# Minibinder edits against a helix-hairpin-helix protein from Polyangiaceae

The target is a helix-hairpin-helix DNA-binding motif class 1 domain-containing protein from Polyangiaceae.

Target sequence, possibly a single domain: MLDGGIADAEVPATAVLPDGRVVLNLASAEDLRRLPGIGPTKAAGILALRMKLKRFRKIEDLRRVKGIGRRSLERLRPLCVVDPP

Starting minibinder sequence: MRIRSIEEAREFAREGLRELEEALGKSADRRRLASLFSAVGFLKSISDDEVYDIVVENAESLRREVREAVRNKRDAEVFYVLFSELLRRLERLQ

The two are predicted to dock like this:
Amino acid sequence: MLDGGIADAEVPATAVLPDGRVVLNLASAEDLRRLPGIGPTKAAGILALRMKLKRFRKIEDLRRVKGIGRRSLERLRPLCVVDPP
Amino acid sequence: MRIRSIEEAREFAREGLRELEEALGKSADRRRLASLFSAVGFLKSISDDEVYDIVVENAESLRREVREAVRNKRDAEVFYVLFSELLRRLERLQ
Repeated sequence: MLDGGIADAEVPATAVLPDGRVVLNLASAEDLRRLPGIGPTKAAGILALRMKLKRFRKIEDLRRVKGIGRRSLERLRPLCVVDPP
Repeated sequence: MRIRSIEEAREFAREGLRELEEALGKSADRRRLASLFSAVGFLKSISDDEVYDIVVENAESLRREVREAVRNKRDAEVFYVLFSELLRRLERLQ
């Protein structure tokens, strides 16, 4: 760590878990674009919805994003968690 | 970043728009941008006062998203649309 004693400030901010799952309530647009079928438009929609809701409470909240239907949600479900474990 | 007033929120949105517009170029296609409004259409279901609260509560993260969108360009159009809507709503407040 070349940043010296501030390592804690940089490590825990990642929204991607060691197993690769994306933490929805921490994710940036760039993090969200890692998900299948999620391009810039859907990533911004997810962020905007998160801001309206204050936080996602369950992964099913994602269905409210235009272009994320039931089939897309099922593909995303194993790839995401709502909050850090 | 501490936003303490509606005018400060407007300045925040204007600054973000200037950065995004510069990254996109001045001749961004209005028709293409209009088609992206669907990505932020849920903002129509909330009041202008709620838009102010959202900007205040999310200023730091929104600034970070703008910086990234300017750098990688892929997100710049959609964040331009988002910030345009945020500013439009903030300008309706008194």

All structures and binding effects described here are computed predictions rather than experimental measurements.

## L to S at position 36, F to H at 42 and I to Y at 54

This mutant is predicted to be harmful. In the parent sequence, binder L36 grazes target T41, binder F42 rests against target A48 and K52, and binder I54 meets target M51. All three replacements are more polar, which may weaken this nonpolar packing, but the mutant has no reliable pose to confirm that. The parent sequence stays.

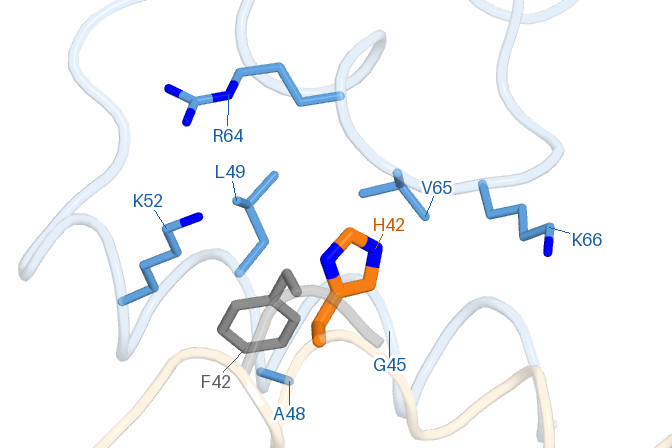
F to H at position 42 near target A48, L49 and K52, with the old side chain gray, the new one orange and target residues blue. Only one of the repeated predictions is pictured each time, with dashes for its possible hydrogen bonds; a bond that most other predictions lack is treated as absent in the text.

## A to Y at position 39, L to Y at 62, R to V at 74 and L to I at 82

Together these edits are predicted to be very harmful, and they are dropped. In the parent sequence, binder A39 sits against target T41, binder L62 and, more lightly, L82 touch target M51, and binder R74 lies near the like-charged target R33. The tyrosines may crowd their sites, although no dependable pose emerges and no single edit can be blamed.

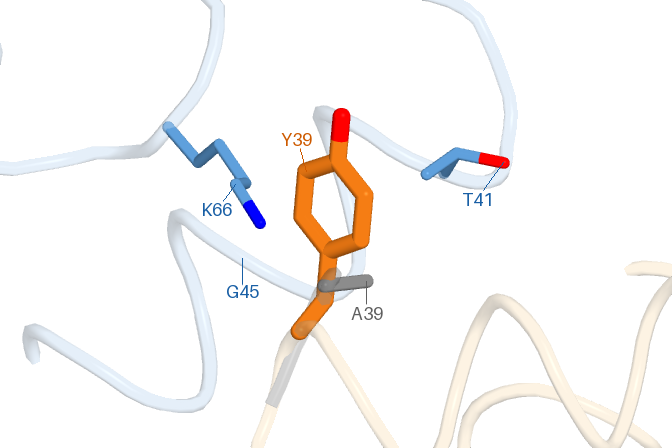
A to Y at position 39, with target T41, G45 and K66.

## S to A at position 45, N to D at 58, R to E at 67 and F to L at 79

The combination is predicted to be strongly harmful and is set aside, its pose unresolved. Alanine cannot make the side-chain hydrogen bond from binder S45 to target K52. Aspartate brings a charge to where binder N58 meets target M51, and leucine shrinks binder F79, which covers target A29 and L47. Any of these could contribute, while binder R67 has no lasting target contact to lose.

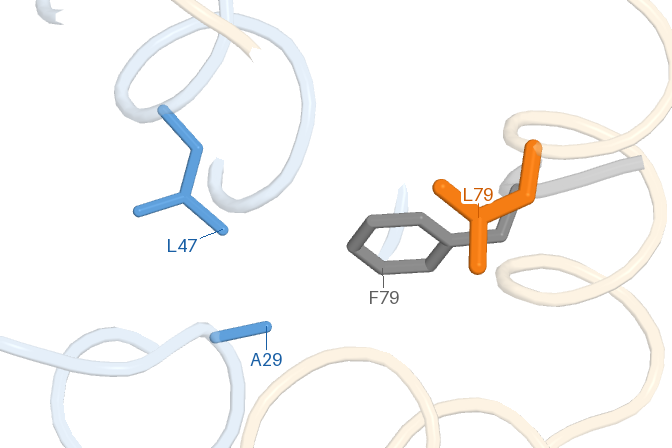
F to L at position 79, overlaid on the parent pose beside target A29 and L47.

## A to K at position 39, F to E at 42 and E to V at 65

This set is predicted to be very harmful, so the parent sequence stands. Charges replace binder A39, next to target T41, and binder F42, against target A48 and K52. Binder E65 lies along target S28, A29 and L47 and hydrogen-bonds to the A29 backbone, which a valine side chain cannot do. Without a credible pose, these remain possible causes only.

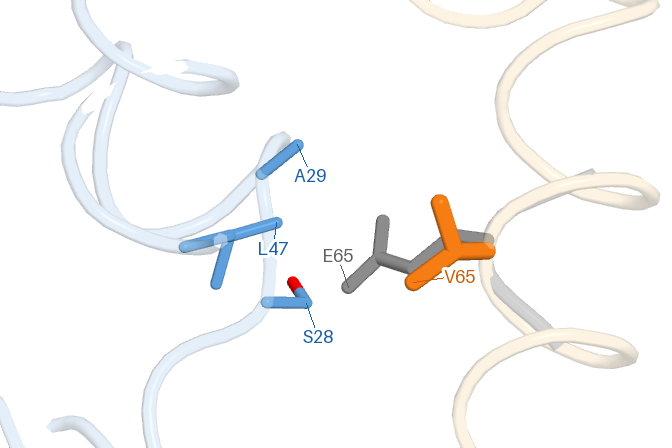
E to V at position 65, placed on the parent pose with target S28, A29 and L47.

## S to G at position 38, E to L at 65 and D to Y at 75

The mutant is predicted to be severely harmful and is discarded, with no convincing placement on the target. Glycine removes the binder side chain that touches target K66 and may loosen helix 2. Leucine lacks the polar tip of binder E65, and tyrosine cannot keep the salt bridge from binder D75 to target R33. Their separate costs are unknown.

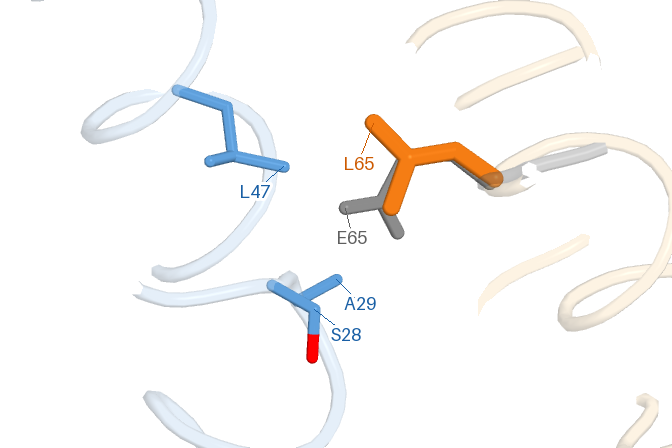
E to L at position 65, overlaid on the parent pose near target S28, A29 and L47.

## F to L at position 79

On its own, F to L at position 79 is predicted to be very harmful. Binder F79, on helix 4, lies against target A29 and L47, whereas the mutant finds no reliable pose. Leucine is also hydrophobic, so the site probably needs the ring's reach or flat shape. This edit could alone account for the loss in the earlier mutant containing it. F79 stays.

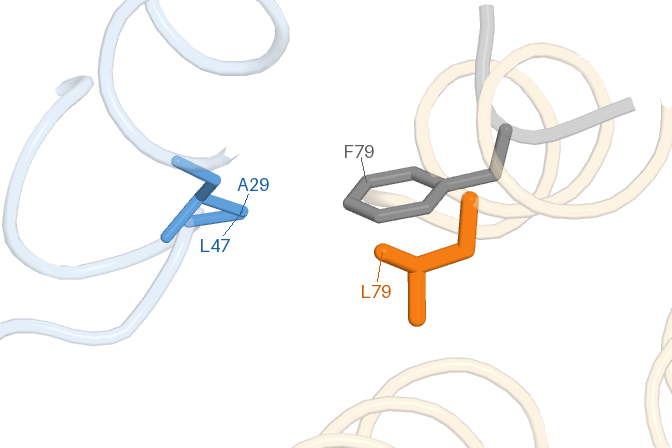
F to L at position 79, with target A29 and L47.

## E to M at position 57, L to Y at 62 and V to A at 78

These edits are predicted to be highly harmful as a group, and none is kept. Methionine gives up the charge that pairs binder E57 with target K54, tyrosine adds bulk where binder L62 meets target M51, and alanine shortens binder V78 over target P40 and A44. The pose is too uncertain to show which matters most.

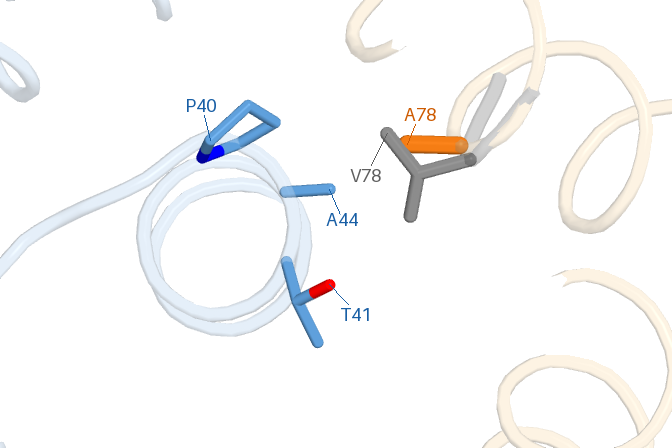
V to A at position 78, set on the parent pose beside target P40, T41 and A44.

## I to V at position 46, N to L at 72, F to L at 79 and L to F at 82

This mutant is predicted to be very harmful, lacks a trustworthy pose and is dropped. In the parent sequence, binder I46 leans on target K52, while binder N72 and L82 only brush target R33 and M51, respectively. Losing binder F79 from target A29 and L47 is already costly alone, so little can be learned about the other edits, except that they do not compensate.

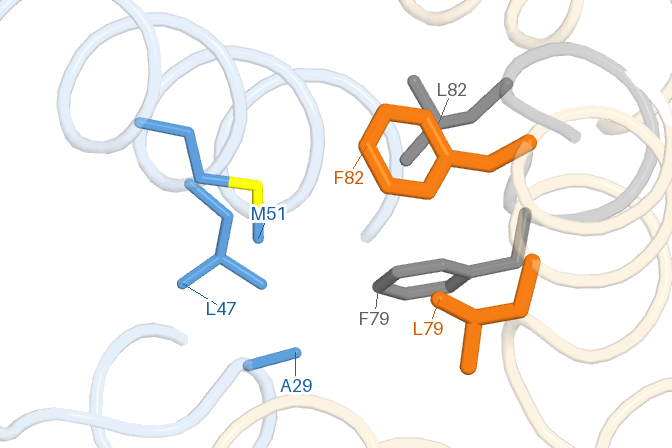
L to F at position 82 and F to L at position 79, with target A29, L47 and M51.

## L to V at position 62

Though conservative, L to V at position 62 is predicted to be strongly harmful. Binder L62, on helix 3, rests on target M51, and with valine no firm pose remains. Valine is shorter, branches closer to the backbone and suits helices less well, so it may fall short of the methionine or disturb the helix. Leucine is retained.

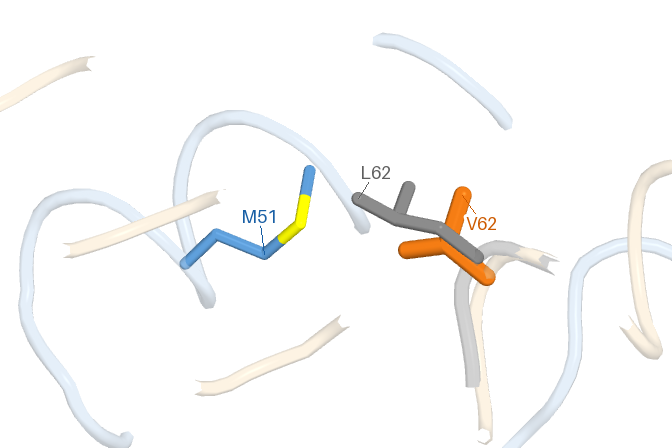
L to V at position 62, overlaid on the parent pose next to target M51.

## R to E at position 74

R to E at position 74 is predicted to be helpful. Binder R74, on helix 4, holds a positive charge close to target R33, whereas E74 settles against target P40. No salt bridge from E74 appears in this model, so relief of repulsion and the new packing are plausible explanations in this setting. The mutant becomes the parent sequence.

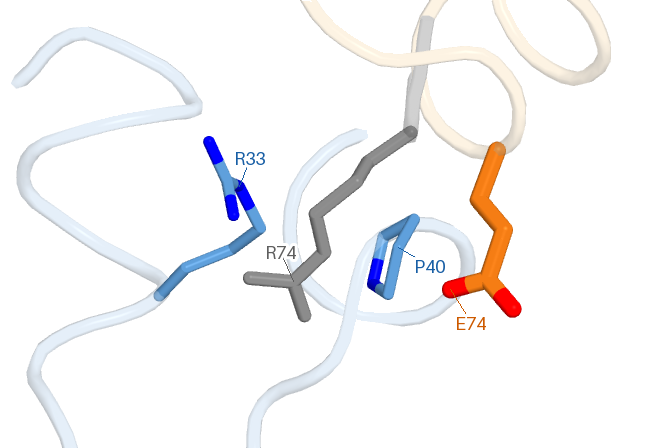
R to E at position 74, with target R33 and P40.

## L to I at position 36, S to V at 38, F to Y at 42 and L to W at 62

The combined change is predicted to be very harmful and is not carried forward. Binder L36 and S38 make only glancing contact with target T41 and K66, respectively. Binder F42 covers target A48 and K52, and binder L62 meets target M51. Tryptophan may be too large for a position already sensitive to shape, but the edit is not isolated and the pose is unresolved.

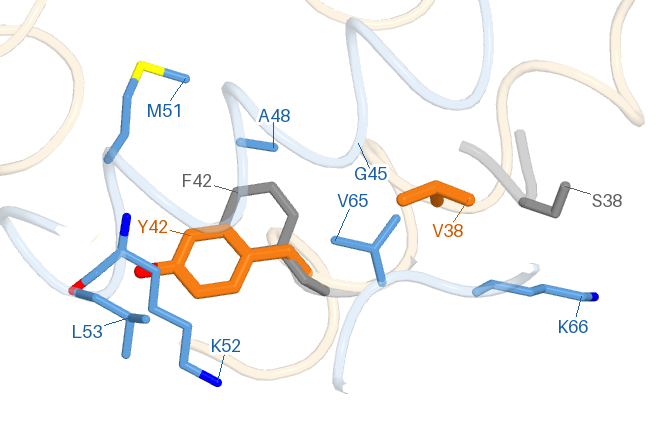
F to Y at position 42 and S to V at position 38, laid on the parent pose near target A48, K52 and K66.

## L to A at position 43, D to E at 49 and E to A at 68

This mutant is predicted to be helpful and becomes the parent sequence. Binder E68 hydrogen-bonds to target S28 but also sits near the negative target E30, and A68 gives up both interactions. Binder A43 now grazes target K52, where L43 has no steady contact, and neither residue at position 49 engages the target. Binder L36 gains packing on target T41 as binder F42 leaves target K52. Removing the repulsion may outweigh the lost bond, though the credit belongs to the set.

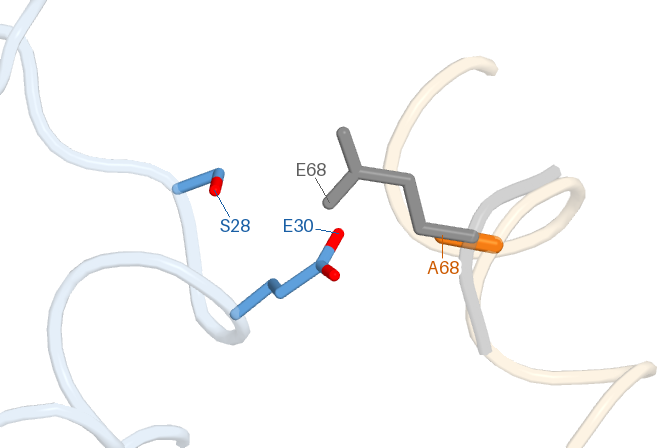
E to A at position 68, with target S28 and E30.

## L to N at position 36, A to S at 39, K to L at 44 and E to Q at 65

Taken together, these edits are predicted to be helpful, and all enter the parent sequence. None of the new side chains holds a steady target contact. The binder loses the packing of L36 on target T41, the light touch of A39 on target T41 and K66, and the contacts of E65 with target S28, A29 and L47, including its hydrogen bond. Position 44 stays out of contact.

Meanwhile the pose shifts. Target K52 gains a backbone hydrogen bond with binder S45 and a salt bridge with binder E50, and binder I46 reaches target A48. Binder E74 leaves target P40, and binder V78 leaves target T41. The benefit probably comes from this reseating, which cannot be traced to one edit.

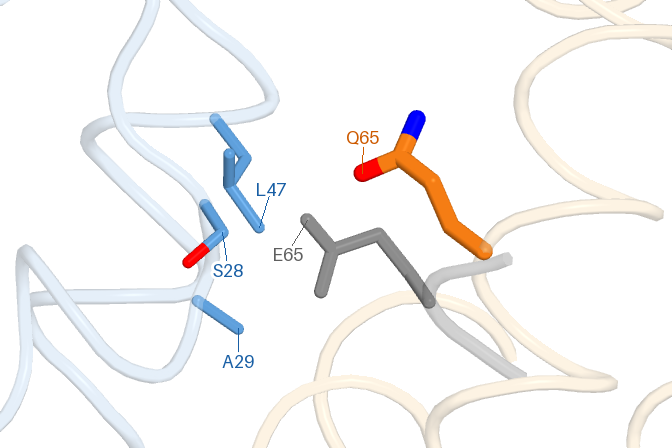
E to Q at position 65, with target S28, A29 and L47.

## E to R at position 74

Restoring arginine is predicted to be harmless, with about the same result as the parent sequence, which keeps E74. In the shifted pose, binder E74 forms a salt bridge with target R33. R74 instead makes a backbone hydrogen bond to R33, despite their like charges.

Binder D75 loses its bridge to target R33 and its packing on target E30, and binder F79 leaves target A29. In exchange, binder E77 pairs with target R33, binder S45 hydrogen-bonds to target R64, and binder E50 packs against target K52. These trades may cancel, suggesting that glutamate's earlier advantage depends on its surroundings.

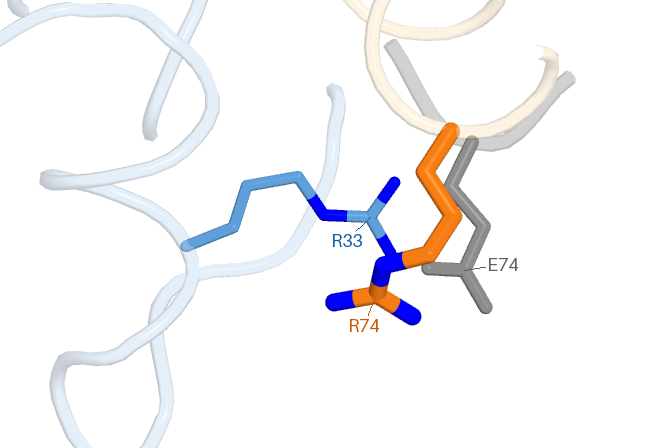
E to R at position 74, beside target R33.

## E to D at position 57

The shorter acid is predicted to be harmless, making little difference. Binder D57 keeps the salt bridge that E57 forms with target K54, and binder E50 adds packing on target K52. A long, flexible lysine can probably reach either acid. The parent sequence keeps E57.

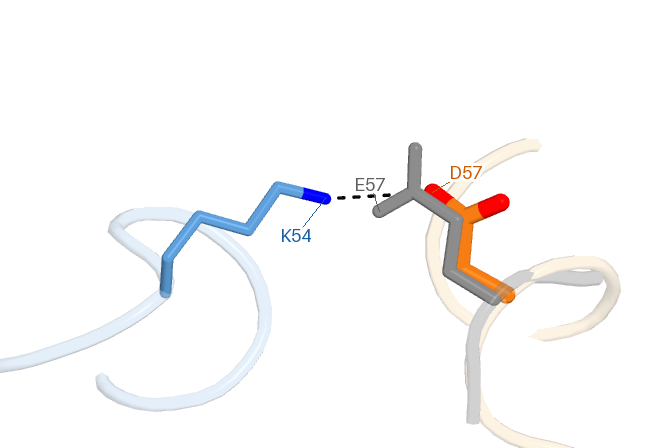
E to D at position 57, with target K54.

## V to W at position 78

Tryptophan here is predicted to be very harmful, so valine stays. Binder V78 nestles among target A29, R33, P40, A43 and A44, whereas W78 lies on target A44, L47 and A48 in a displaced pose. Binder I46 loses target A48, E50 loses its bridge to target K52, and E74 comes off target R33. New contacts, including binder A43 on target A48 and binder E74 on target P40, do not compensate. The ring is probably too large for the valine's pocket.

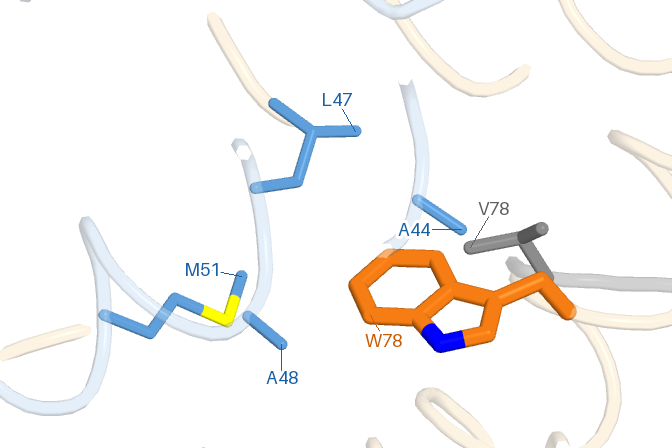
V to W at position 78, with the old binder laid onto the new pose near target A44, L47, A48 and M51.

## V to I at position 78

Isoleucine is predicted to be harmless, performing about as well as valine. Binder I78 touches the same target residues, A29, R33, P40, A43 and A44. Binder F42 gains contact with target G45, and binder N72 hydrogen-bonds to target R33, without a clear net benefit. The pocket appears to accept one extra carbon, and V78 is kept.

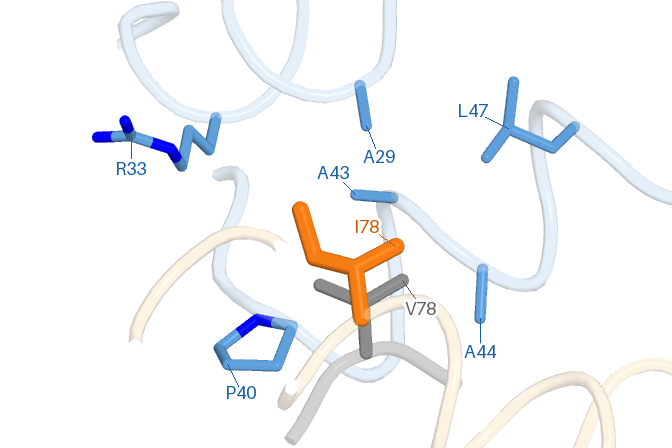
V to I at position 78, among target A29, R33, P40, A43, A44 and L47.

## The final design and what the target favors

The best design is the current parent sequence, predicted to be far better than the start, with a confidently modelled interface. It carries N36, S39, A43, L44, E49, Q65, A68 and E74.

Final sequence: MRIRSIEEAREFAREGLRELEEALGKSADRRRLASNFSSVGFALSISDEEVYDIVVENAESLRRQVRAAVRNKEDAEVFYVLFSELLRRLERLQ

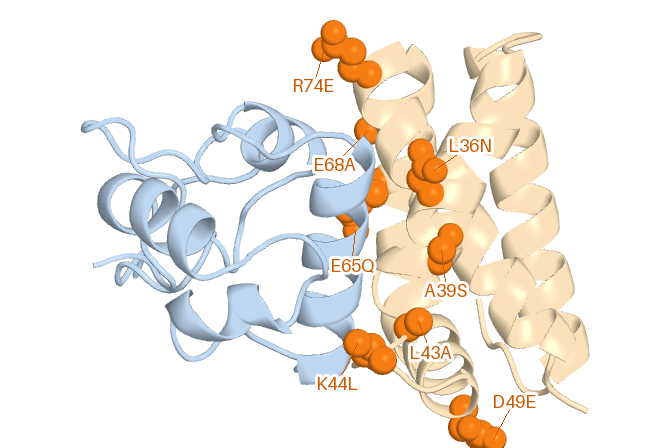
The final complex, with the target pale blue, the binder pale orange and side chains that differ from the start as orange spheres.

The predictions favor a closely fitted hydrophobic center: phenylalanine at binder position 79 against target A29 and L47, leucine at 62 against target M51, and valine or isoleucine at 78 in the pocket by target P40 and A44. Binder F42, I46, I54, V81 and L82 extend the packing across target A44, A48, M51 and K52, though none is tested alone.

Around that center, the models favor acids facing the target's basic residues: binder E50 with target K52, E or D at 57 with target K54, and E74 and D75 with target R33. Position 74 also tolerates arginine in the final design, where binder E77 takes over the pairing. Alanine at 68, near the acidic target E30, and polar residues at 36, 39 and 65 are supported only as parts of combined edits.

The clearest changes to avoid are leucine at binder position 79, valine at 62 and tryptophan at 78. Each is hydrophobic and each is predicted to be very harmful alone, which suggests that this surface demands the matching size and shape as well.